# Designing an antibody Fv against a TfoX domain protein

The binder covered a highly charged patch on the target, a TfoX N-terminal domain-containing protein from Dehalogenimonas, where a helix runs into an acidic loop. The sequence used may represent just one domain of that protein.

Target sequence: MKWEKCSTELSATLAAATAGSPAQKRMMFGCPAYFINDNMVTGVHQSNIILRLSEADRRSMFKEFDEAAPFEPFSGRSMKEYLALPAVVSDNSTVFQSWLSKAFG

Starting Fv: VH: EVQLVESGGGLVRPGRSLRLSCTVSGFSVSHITISWVRQAPGKGLEWISFIRIKLYGYTKEYAASVKGRFTISRDDSKNIAYLQMNSLKTEDTAVYYCTRLQREQTDDRISWSVGVWGQGTTVTVSS VL: DIQMTQSPSSLSASVGDRVTITCRTSQDIGTNLAWYQQKPGKAPKLLIFDATSLETGVPSRFSGSGSGTVFTLTISSLQPEDFAAYYCQQSTGGTITFGQGTRLEIK

Computed backbone of the complex, before any changes:
């Protein structure tokens, strides 16, 4: 298939991880996204969890994982504030929670 | 913390072969790009080769000075990378550093920096 | 291949001096330039990435500037631990090239 549906597993993971947060859930292109003051903090895009991170935190992710990538929801246009989390991060509960907390801080 | 430890250096005659190993600890090698940099006695740094991760097809690049003679490889299951050096010349005499390349996020350019260095292993090619 | 030329090749300076080292490239590399420090018998250490950005843990007396084909590393007030070799590095075009190095010695 040339296109990919939103991961239901990641959607459930992110729903559990954001429970009790002040973020407001919205559905964007069939995927959950979580907003604070109209800014997306985290969400799911196809097979990746997306985080909004500081420049320093984004650099740390790139230093640790060659798999890390910018978030590009539109062809050829990256959203500089966001990263698409590699599976190695999102599949490890402890590592994922550490990075998710940086997105909310 | 990521640590890189080189081994396999030694004295070898011209025309012979030698294989260097780089053992990675504190992190899985499967998530990092490994590179080799050498430094001849009293000289500057010379990048030799890198190998990317499986996600990027294990893509390899070589400096012109070693292309065709040296082969970089990795065994992710053993947390090891290798540099196979064939047809060695006296000018290959150097300290060889195993390194990790890290990608610096810039606007629309990819920038590499060398963030982690091993202590080096010495290769001497002499008659 | 992109050629990298550092100047000077060596210099002598005293503690407290301001020192500038220049790296010139044969092609426009944007801001894709890093600086390294190497002390005798030790592996190099990253100082500056992306031409001007200071690596974590590097003292603020180090700074980088430039873009395109001319770049500088400046040490605003030399300390005894700063006497070392310094290298610039680029990675444009899929390969990596270092400058030939600059040796900074105590006067």
């Amino acid at each position: 298939m040339k296109w990919e549906k939103c991961s239901t597993e990641l959607s459930a993971t992110l729903a559990a991880a954001t429970a009790g947060s002040p973020a407001q859930k919205r559905m964007m292109f069939g995927c959950p996204a979580y907003f604070i003051n109209d800014n997306m903090v985290t969400g799911v895009h196809q097979s990746n969890i997306i985080l909004r991170l500081s420049e320093a935190d984004r650099r740390s992710m790139f230093k640790e994982f060659d798999e890390a990538a910018p978030f590009e929801p539109f062809s050829g246009r990256s959203m500089k504030e966001y990263l698409a989390l590699p599976a190695v991060v999102s599949d490890n509960s402890t590592v994922f929670q550490s990075w998710l907390s940086k997105a909310f801080g | 913390e990521v640590q890189l430890v080189e081994s396999g250096g030694g004295l070898v005659r011209p025309g012979r072969s030698l294989r260097l190993s780089c053992t990675v600890s504190g992190f899985s090698v499967s998530h990092i790009t490994i590179s080799w940099v050498r430094q001849a006695p009293g000289k500057g740094l010379e990048w030799i080769s890198f190998i990317r991760i499986k996600l990027y097809g294990y893509t390899k690049e070589y400096a012109a000075s070693v292309k065709g003679r040296f082969t970089i490889s990795r065994d992710d299951s053993k947390n090891i990378a290798y540099l196979q050096m064939n047809s060695l010349k006296t000018e290959d005499t150097a300290v060889y550093y195993c390194t990790r390349l890290q990608r610096e996020q810039t606007d629309d350019r990819i920038s590499w920096s060398v963030g982690v260095w091993g202590q080096g292993t010495t290769v001497t090619v002499s008659s | 291949d992109i050629q990298m030329t550092q100047s000077p090749s060596s210099l002598s300076a005293s503690v407290g001096d301001r020192v500038t080292i220049t790296c010139r490239t044969s092609q426009d590399i944007g801001t894709n330039l890093a600086w390294y420090q190497q002390k005798p018998g030790k592996a190099p250490k990253l100082l500056i990435f992306d031409a001007t950005s200071l690596e974590t843990g590097v003292p603020s007396r180090f700074s980088g500037s430039g873009s395109g084909t001319v770049f500088t590393l400046t040490i605003s007030s030399l300390q005894p631990e700063d006497f070392a070799a310094y290298y610039c590095q680029q990675s444009t075009g899929g390969t990596i090239t270092f400058g030939q190095g600059t040796r900074l010695e105590i006067k």

Numbering runs sequentially along each chain and follows no antibody scheme. In the starting design, the VH loops faced target Phe62 and Lys63 on the helix and Asp66 and Glu67 in the loop, while VL reached Arg59 and Lys63. All structures and outcomes here were predicted by a model; none was measured at the bench. Each round altered the parent sequence, meaning the best design so far, and was compared with it.

Round 1. VH Y56F+E104H was predicted to bind better. In CDR-H2, Tyr56 had hydrogen-bonded to the backbone of target Asp66, whereas Phe56 only grazed that residue. In CDR-H3, Glu104 had formed a salt bridge with target Arg59, whereas His104 lay against Lys63. The binder shifted, loosening some CDR-H1 contacts but letting VH Arg100 and Arg103 make new hydrogen bonds to the target backbone from Lys63 to Phe65. That reseating may explain the gain, though neither change could be credited alone. Both entered the parent sequence.

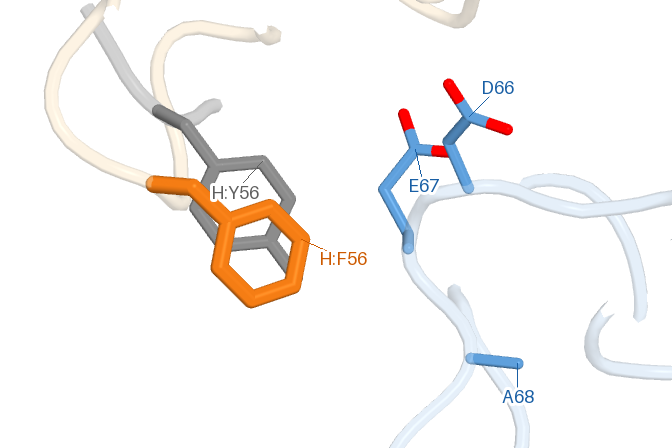
VH Y56F beside target Asp66, Glu67 and Ala68, with the old side chain gray, the new one orange and target residues blue. These views use one predicted model apiece and draw its polar contacts as dashes; the text counts only contacts that most of the models share.

Round 2. With VH L55K, predicted binding improved. Leu55 in CDR-H2 had simply rested against target Glu67. Lysine kept that contact and added a hydrogen bond to the Glu67 backbone, so a long side chain ending in a donor seemed to suit this acidic loop. Lys55 was carried forward.

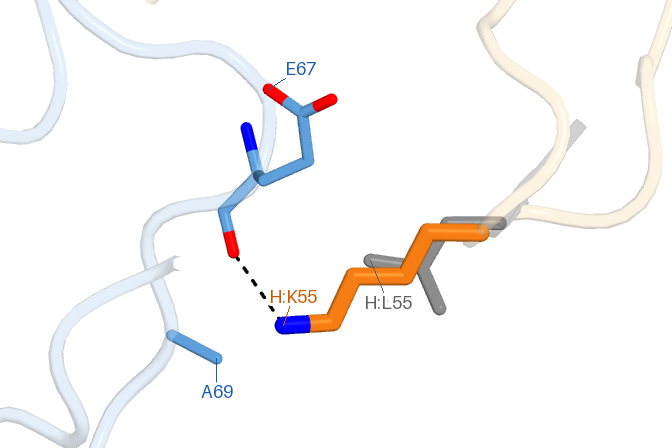
VH L55K with target Glu67 and Ala69.

Round 3. VH F56Y+R103Y was far less likely to bind, by the model, which could no longer place the Fv reliably. Phe56 had only skimmed the target loop, but Arg103 had lain against target Phe62 and hydrogen-bonded to the backbone of Lys63, Phe65, Asp66 and Ala68. Tyrosine cannot offer arginine's spread of donors. Since the starting design had accommodated Tyr56, losing Arg103 was the likelier cause. Neither change was kept.

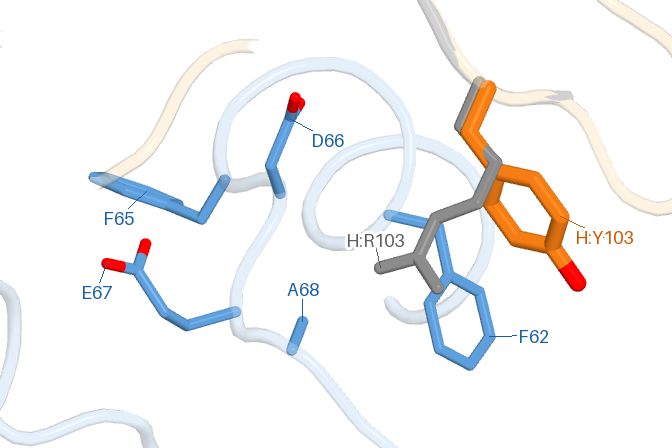
VH R103Y, laid onto the earlier design's pose, with target Phe62 and Phe65 through Ala68.

Round 4. VH R109Y left predicted binding essentially unchanged. Arg109 in CDR-H3 had no consistent contact with the target, and tyrosine merely brushed target Arg59. The position was probably too peripheral to matter much, and the parent sequence stood.

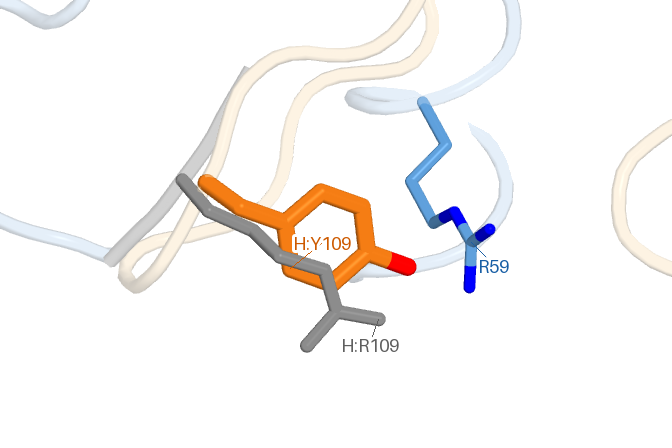
VH R109Y near target Arg59.

Round 5. VH L101Y was predicted to be severely damaging, and the variant had no dependable placement. Leu101 had made only marginal contact with target Asp66, so the contacts did not explain the loss. A larger ring may have disturbed CDR-H3 itself. Leucine stayed.

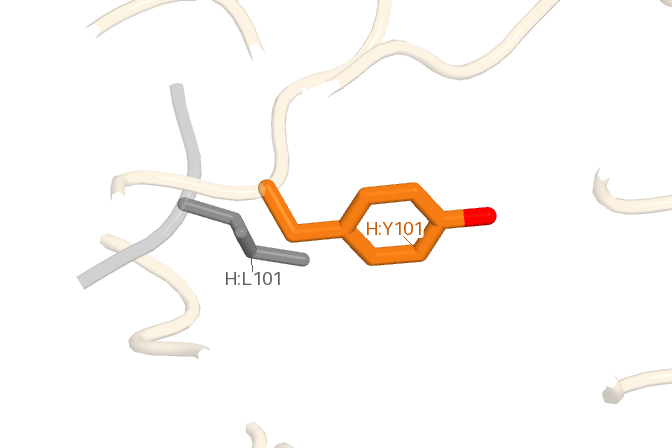
VH L101Y, with no target residue close enough to be drawn.

Round 6. VH Q102D was predicted to destabilize the complex greatly. Gln102 in CDR-H3 had rested against target Lys63, and with aspartate the model found no convincing arrangement. An acid beside a lysine can look attractive, but aspartate is short, costly to bury and here probably close to the target's own acidic residues. The change was dropped.

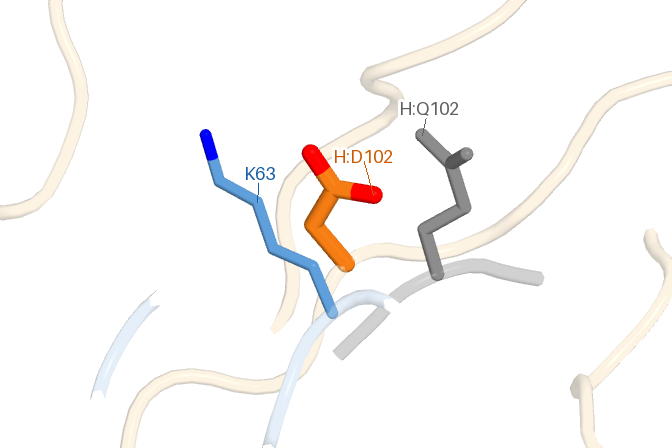
VH Q102D beside target Lys63.

Round 7. For VH Q105Y, predicted binding was sharply reduced. Gln105 in CDR-H3 had sat against target Phe62. Tyrosine might in principle have stacked with that ring, but the binder's position became uncertain, perhaps because a bulky, rigid group did not fit where flexible glutamine had. Gln105 remained.

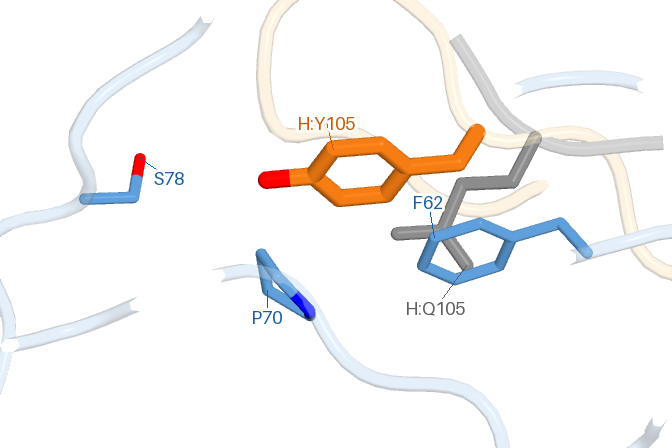
VH Q105Y with target Phe62, Pro70 and Ser78.

Round 8. VH I32V + VL D50N was predicted to bind much worse, with no reliable docking. Ile32 in CDR-H1 had hardly reached target Asp66, whereas Asp50 in CDR-L2 had formed a salt bridge with target Arg59. Removing that charge was a plausible cause, although the smaller valine could also have contributed. Both changes were discarded.

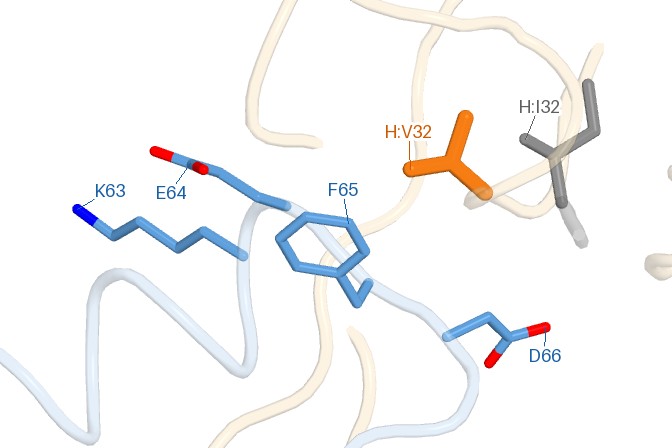
VH I32V with target Lys63 through Asp66.

Round 9. VH K55R was predicted to be tolerated, with no clear gain. Arginine reproduced both the contact with target Glu67 and the hydrogen bond to its backbone, suggesting that either long, basic donor could serve. The parent sequence kept lysine.

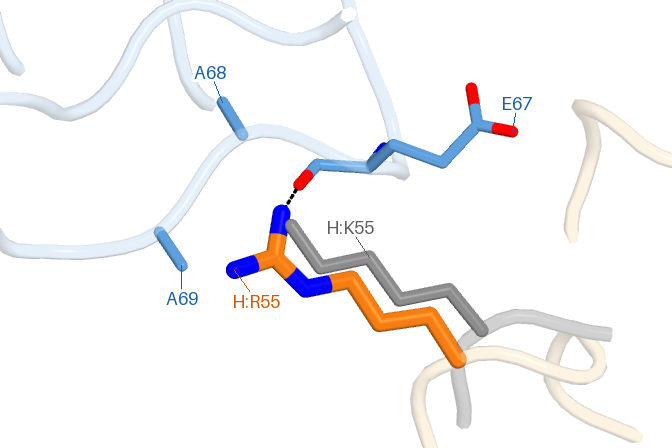
VH K55R with target Glu67, Ala68 and Ala69.

Round 10. VH I32K reduced predicted binding. Unlike the barely engaged isoleucine, lysine formed a salt bridge with target Asp66 and hydrogen-bonded to the backbone of Phe62 and Lys63. However, the binder moved. VH His31 gained contacts, but VH Arg100 lost its bonds to target Glu64 and Asp66, and VH Arg103 lost its backbone pairing with Lys63. The lysine apparently competed with a more valuable CDR-H3 network, and it was not kept.

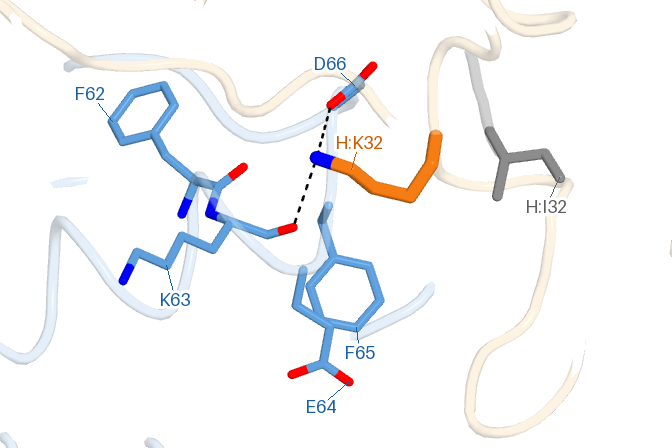
VH I32K with target Phe62 through Asp66.

Round 11. By the model, VH K55R+F56L was much less likely to bind. Arg55 held target Glu67 as lysine had, while Leu56 retained only a faint contact with Asp66. Target Asp66 gained a salt bridge with VH Arg52 but lost one with VH Arg100, along with a hydrogen bond from the VH Thr33 backbone. Because K55R alone had been neutral, F56L was the probable cause, and the ring may have helped seat the neighboring loops. The parent sequence was retained.

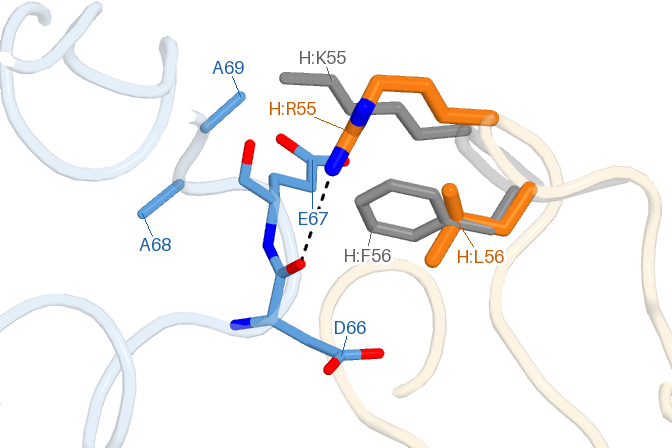
VH K55R+F56L with target Asp66 through Ala69.

Round 12. VH Q102F was predicted to stabilize the complex. Phenylalanine lay against target Lys63 as glutamine had, with no new partner. An aromatic face can cover lysine's hydrocarbon stem and interact with its charge. Together with the aspartate result, this suggested that the position favored broad, uncharged contact. Phe102 joined the parent sequence.

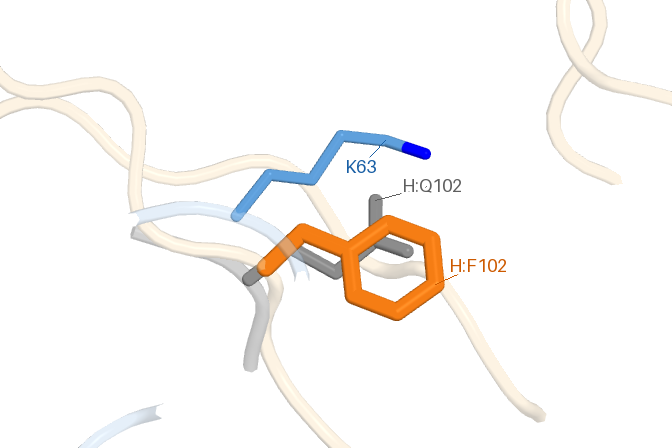
VH Q102F beside target Lys63.

Round 13. VH F27Y+I32L was predicted to be advantageous. Both CDR-H1 positions stayed at the fringe of the interface, with residue 27 grazing target Val88 and residue 32 grazing Asp66, before and after. The contacts therefore offered no explanation, and the credit could not be divided. Both changes were carried forward.

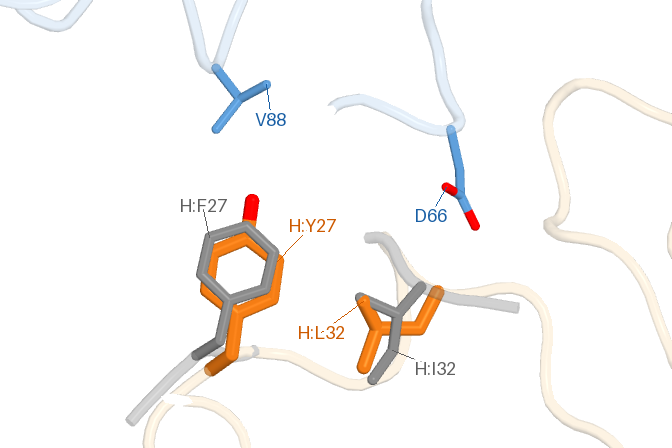
VH F27Y+I32L with target Asp66 and Val88.

Round 14. Predicted binding fell steeply with VH L32Y + VL D50N. Tyr32 made only glancing contact with target Glu64 and Asp66, while VL Asn50 lost the salt bridge to Arg59 and found no lasting replacement. VH Arg103 also lost its hydrogen bond to the target Phe65 backbone. D50N had now appeared in two heavily penalized variants, but always with a change at VH 32, so its role remained an inference. Neither change was adopted.

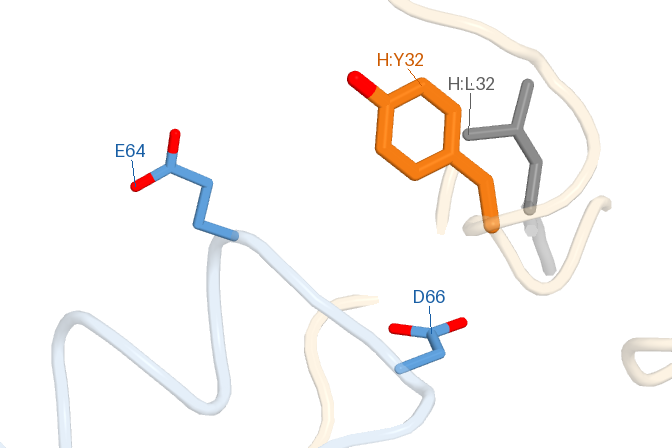
VH L32Y with target Glu64 and Asp66.

Round 15. VH R103I was predicted to bind far worse. Isoleucine only leaned against target Asp66, giving up arginine's contact with Phe62 and its hydrogen bonds along the target backbone. Made alone, this change showed how much the prediction depended on Arg103, and it supported the reading of round 3. Arginine was retained.

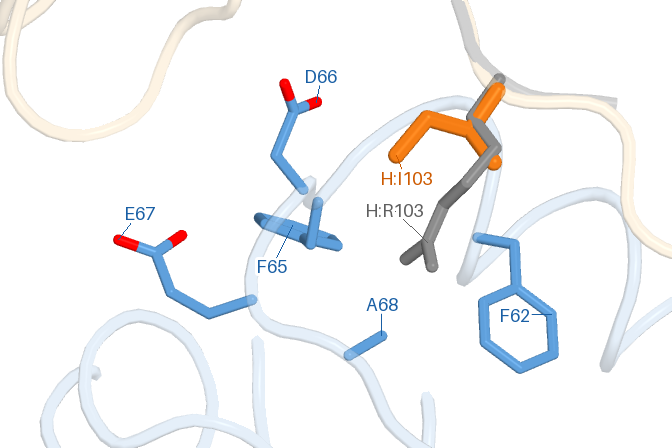
VH R103I with target Phe62 and Phe65 through Ala68.

The best design overall came from round 13 and carried VH F27Y+I32L+L55K+Y56F+Q102F+E104H, with VL unchanged. It was predicted to bind far better than the starting Fv, and the model was confident in its interface.

Final Fv: VH: EVQLVESGGGLVRPGRSLRLSCTVSGYSVSHLTISWVRQAPGKGLEWISFIRIKKFGYTKEYAASVKGRFTISRDDSKNIAYLQMNSLKTEDTAVYYCTRLFRHQTDDRISWSVGVWGQGTTVTVSS VL: DIQMTQSPSSLSASVGDRVTITCRTSQDIGTNLAWYQQKPGKAPKLLIFDATSLETGVPSRFSGSGSGTVFTLTISSLQPEDFAAYYCQQSTGGTITFGQGTRLEIK

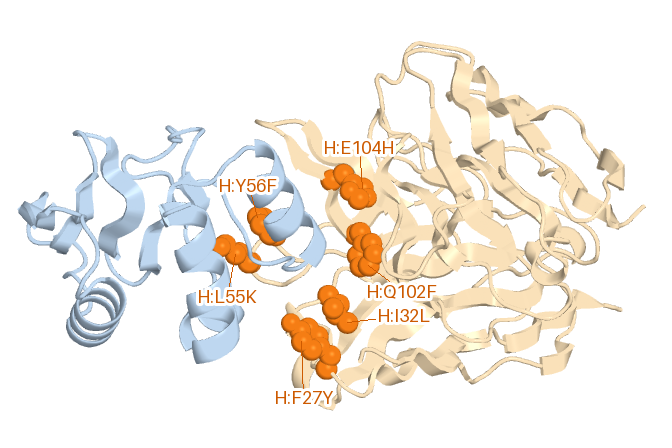
The whole final complex, with the target pale blue, the binder pale orange and side chains that differ from the start as orange spheres.

The predictions favored a binder that offered hydrogen-bond donors to the target backbone from Lys63 to Ala68. VH Arg103 was central, VH Arg100 bound the Glu64 backbone and the charge of Asp66, and lysine or arginine at VH 55 reached the Glu67 backbone. VH His31, Thr33 and Ile53 completed the hold on this loop. On the helix, the predictions favored phenylalanine at VH 102 against target Lys63, alongside VH His104 and VL Phe49, and glutamine at VH 105 against Phe62. The acidic VL Asp50 and Glu55 paired with target Arg59 and Lys63, respectively.

The predictions argued against replacing VH Arg103, placing aspartate at VH 102, or putting tyrosine at VH 101 or 105. At VH 32 they favored leucine or isoleucine over a lysine that disrupted the arginine network. Less directly, they supported keeping a ring at VH 56 and the charge at VL 50.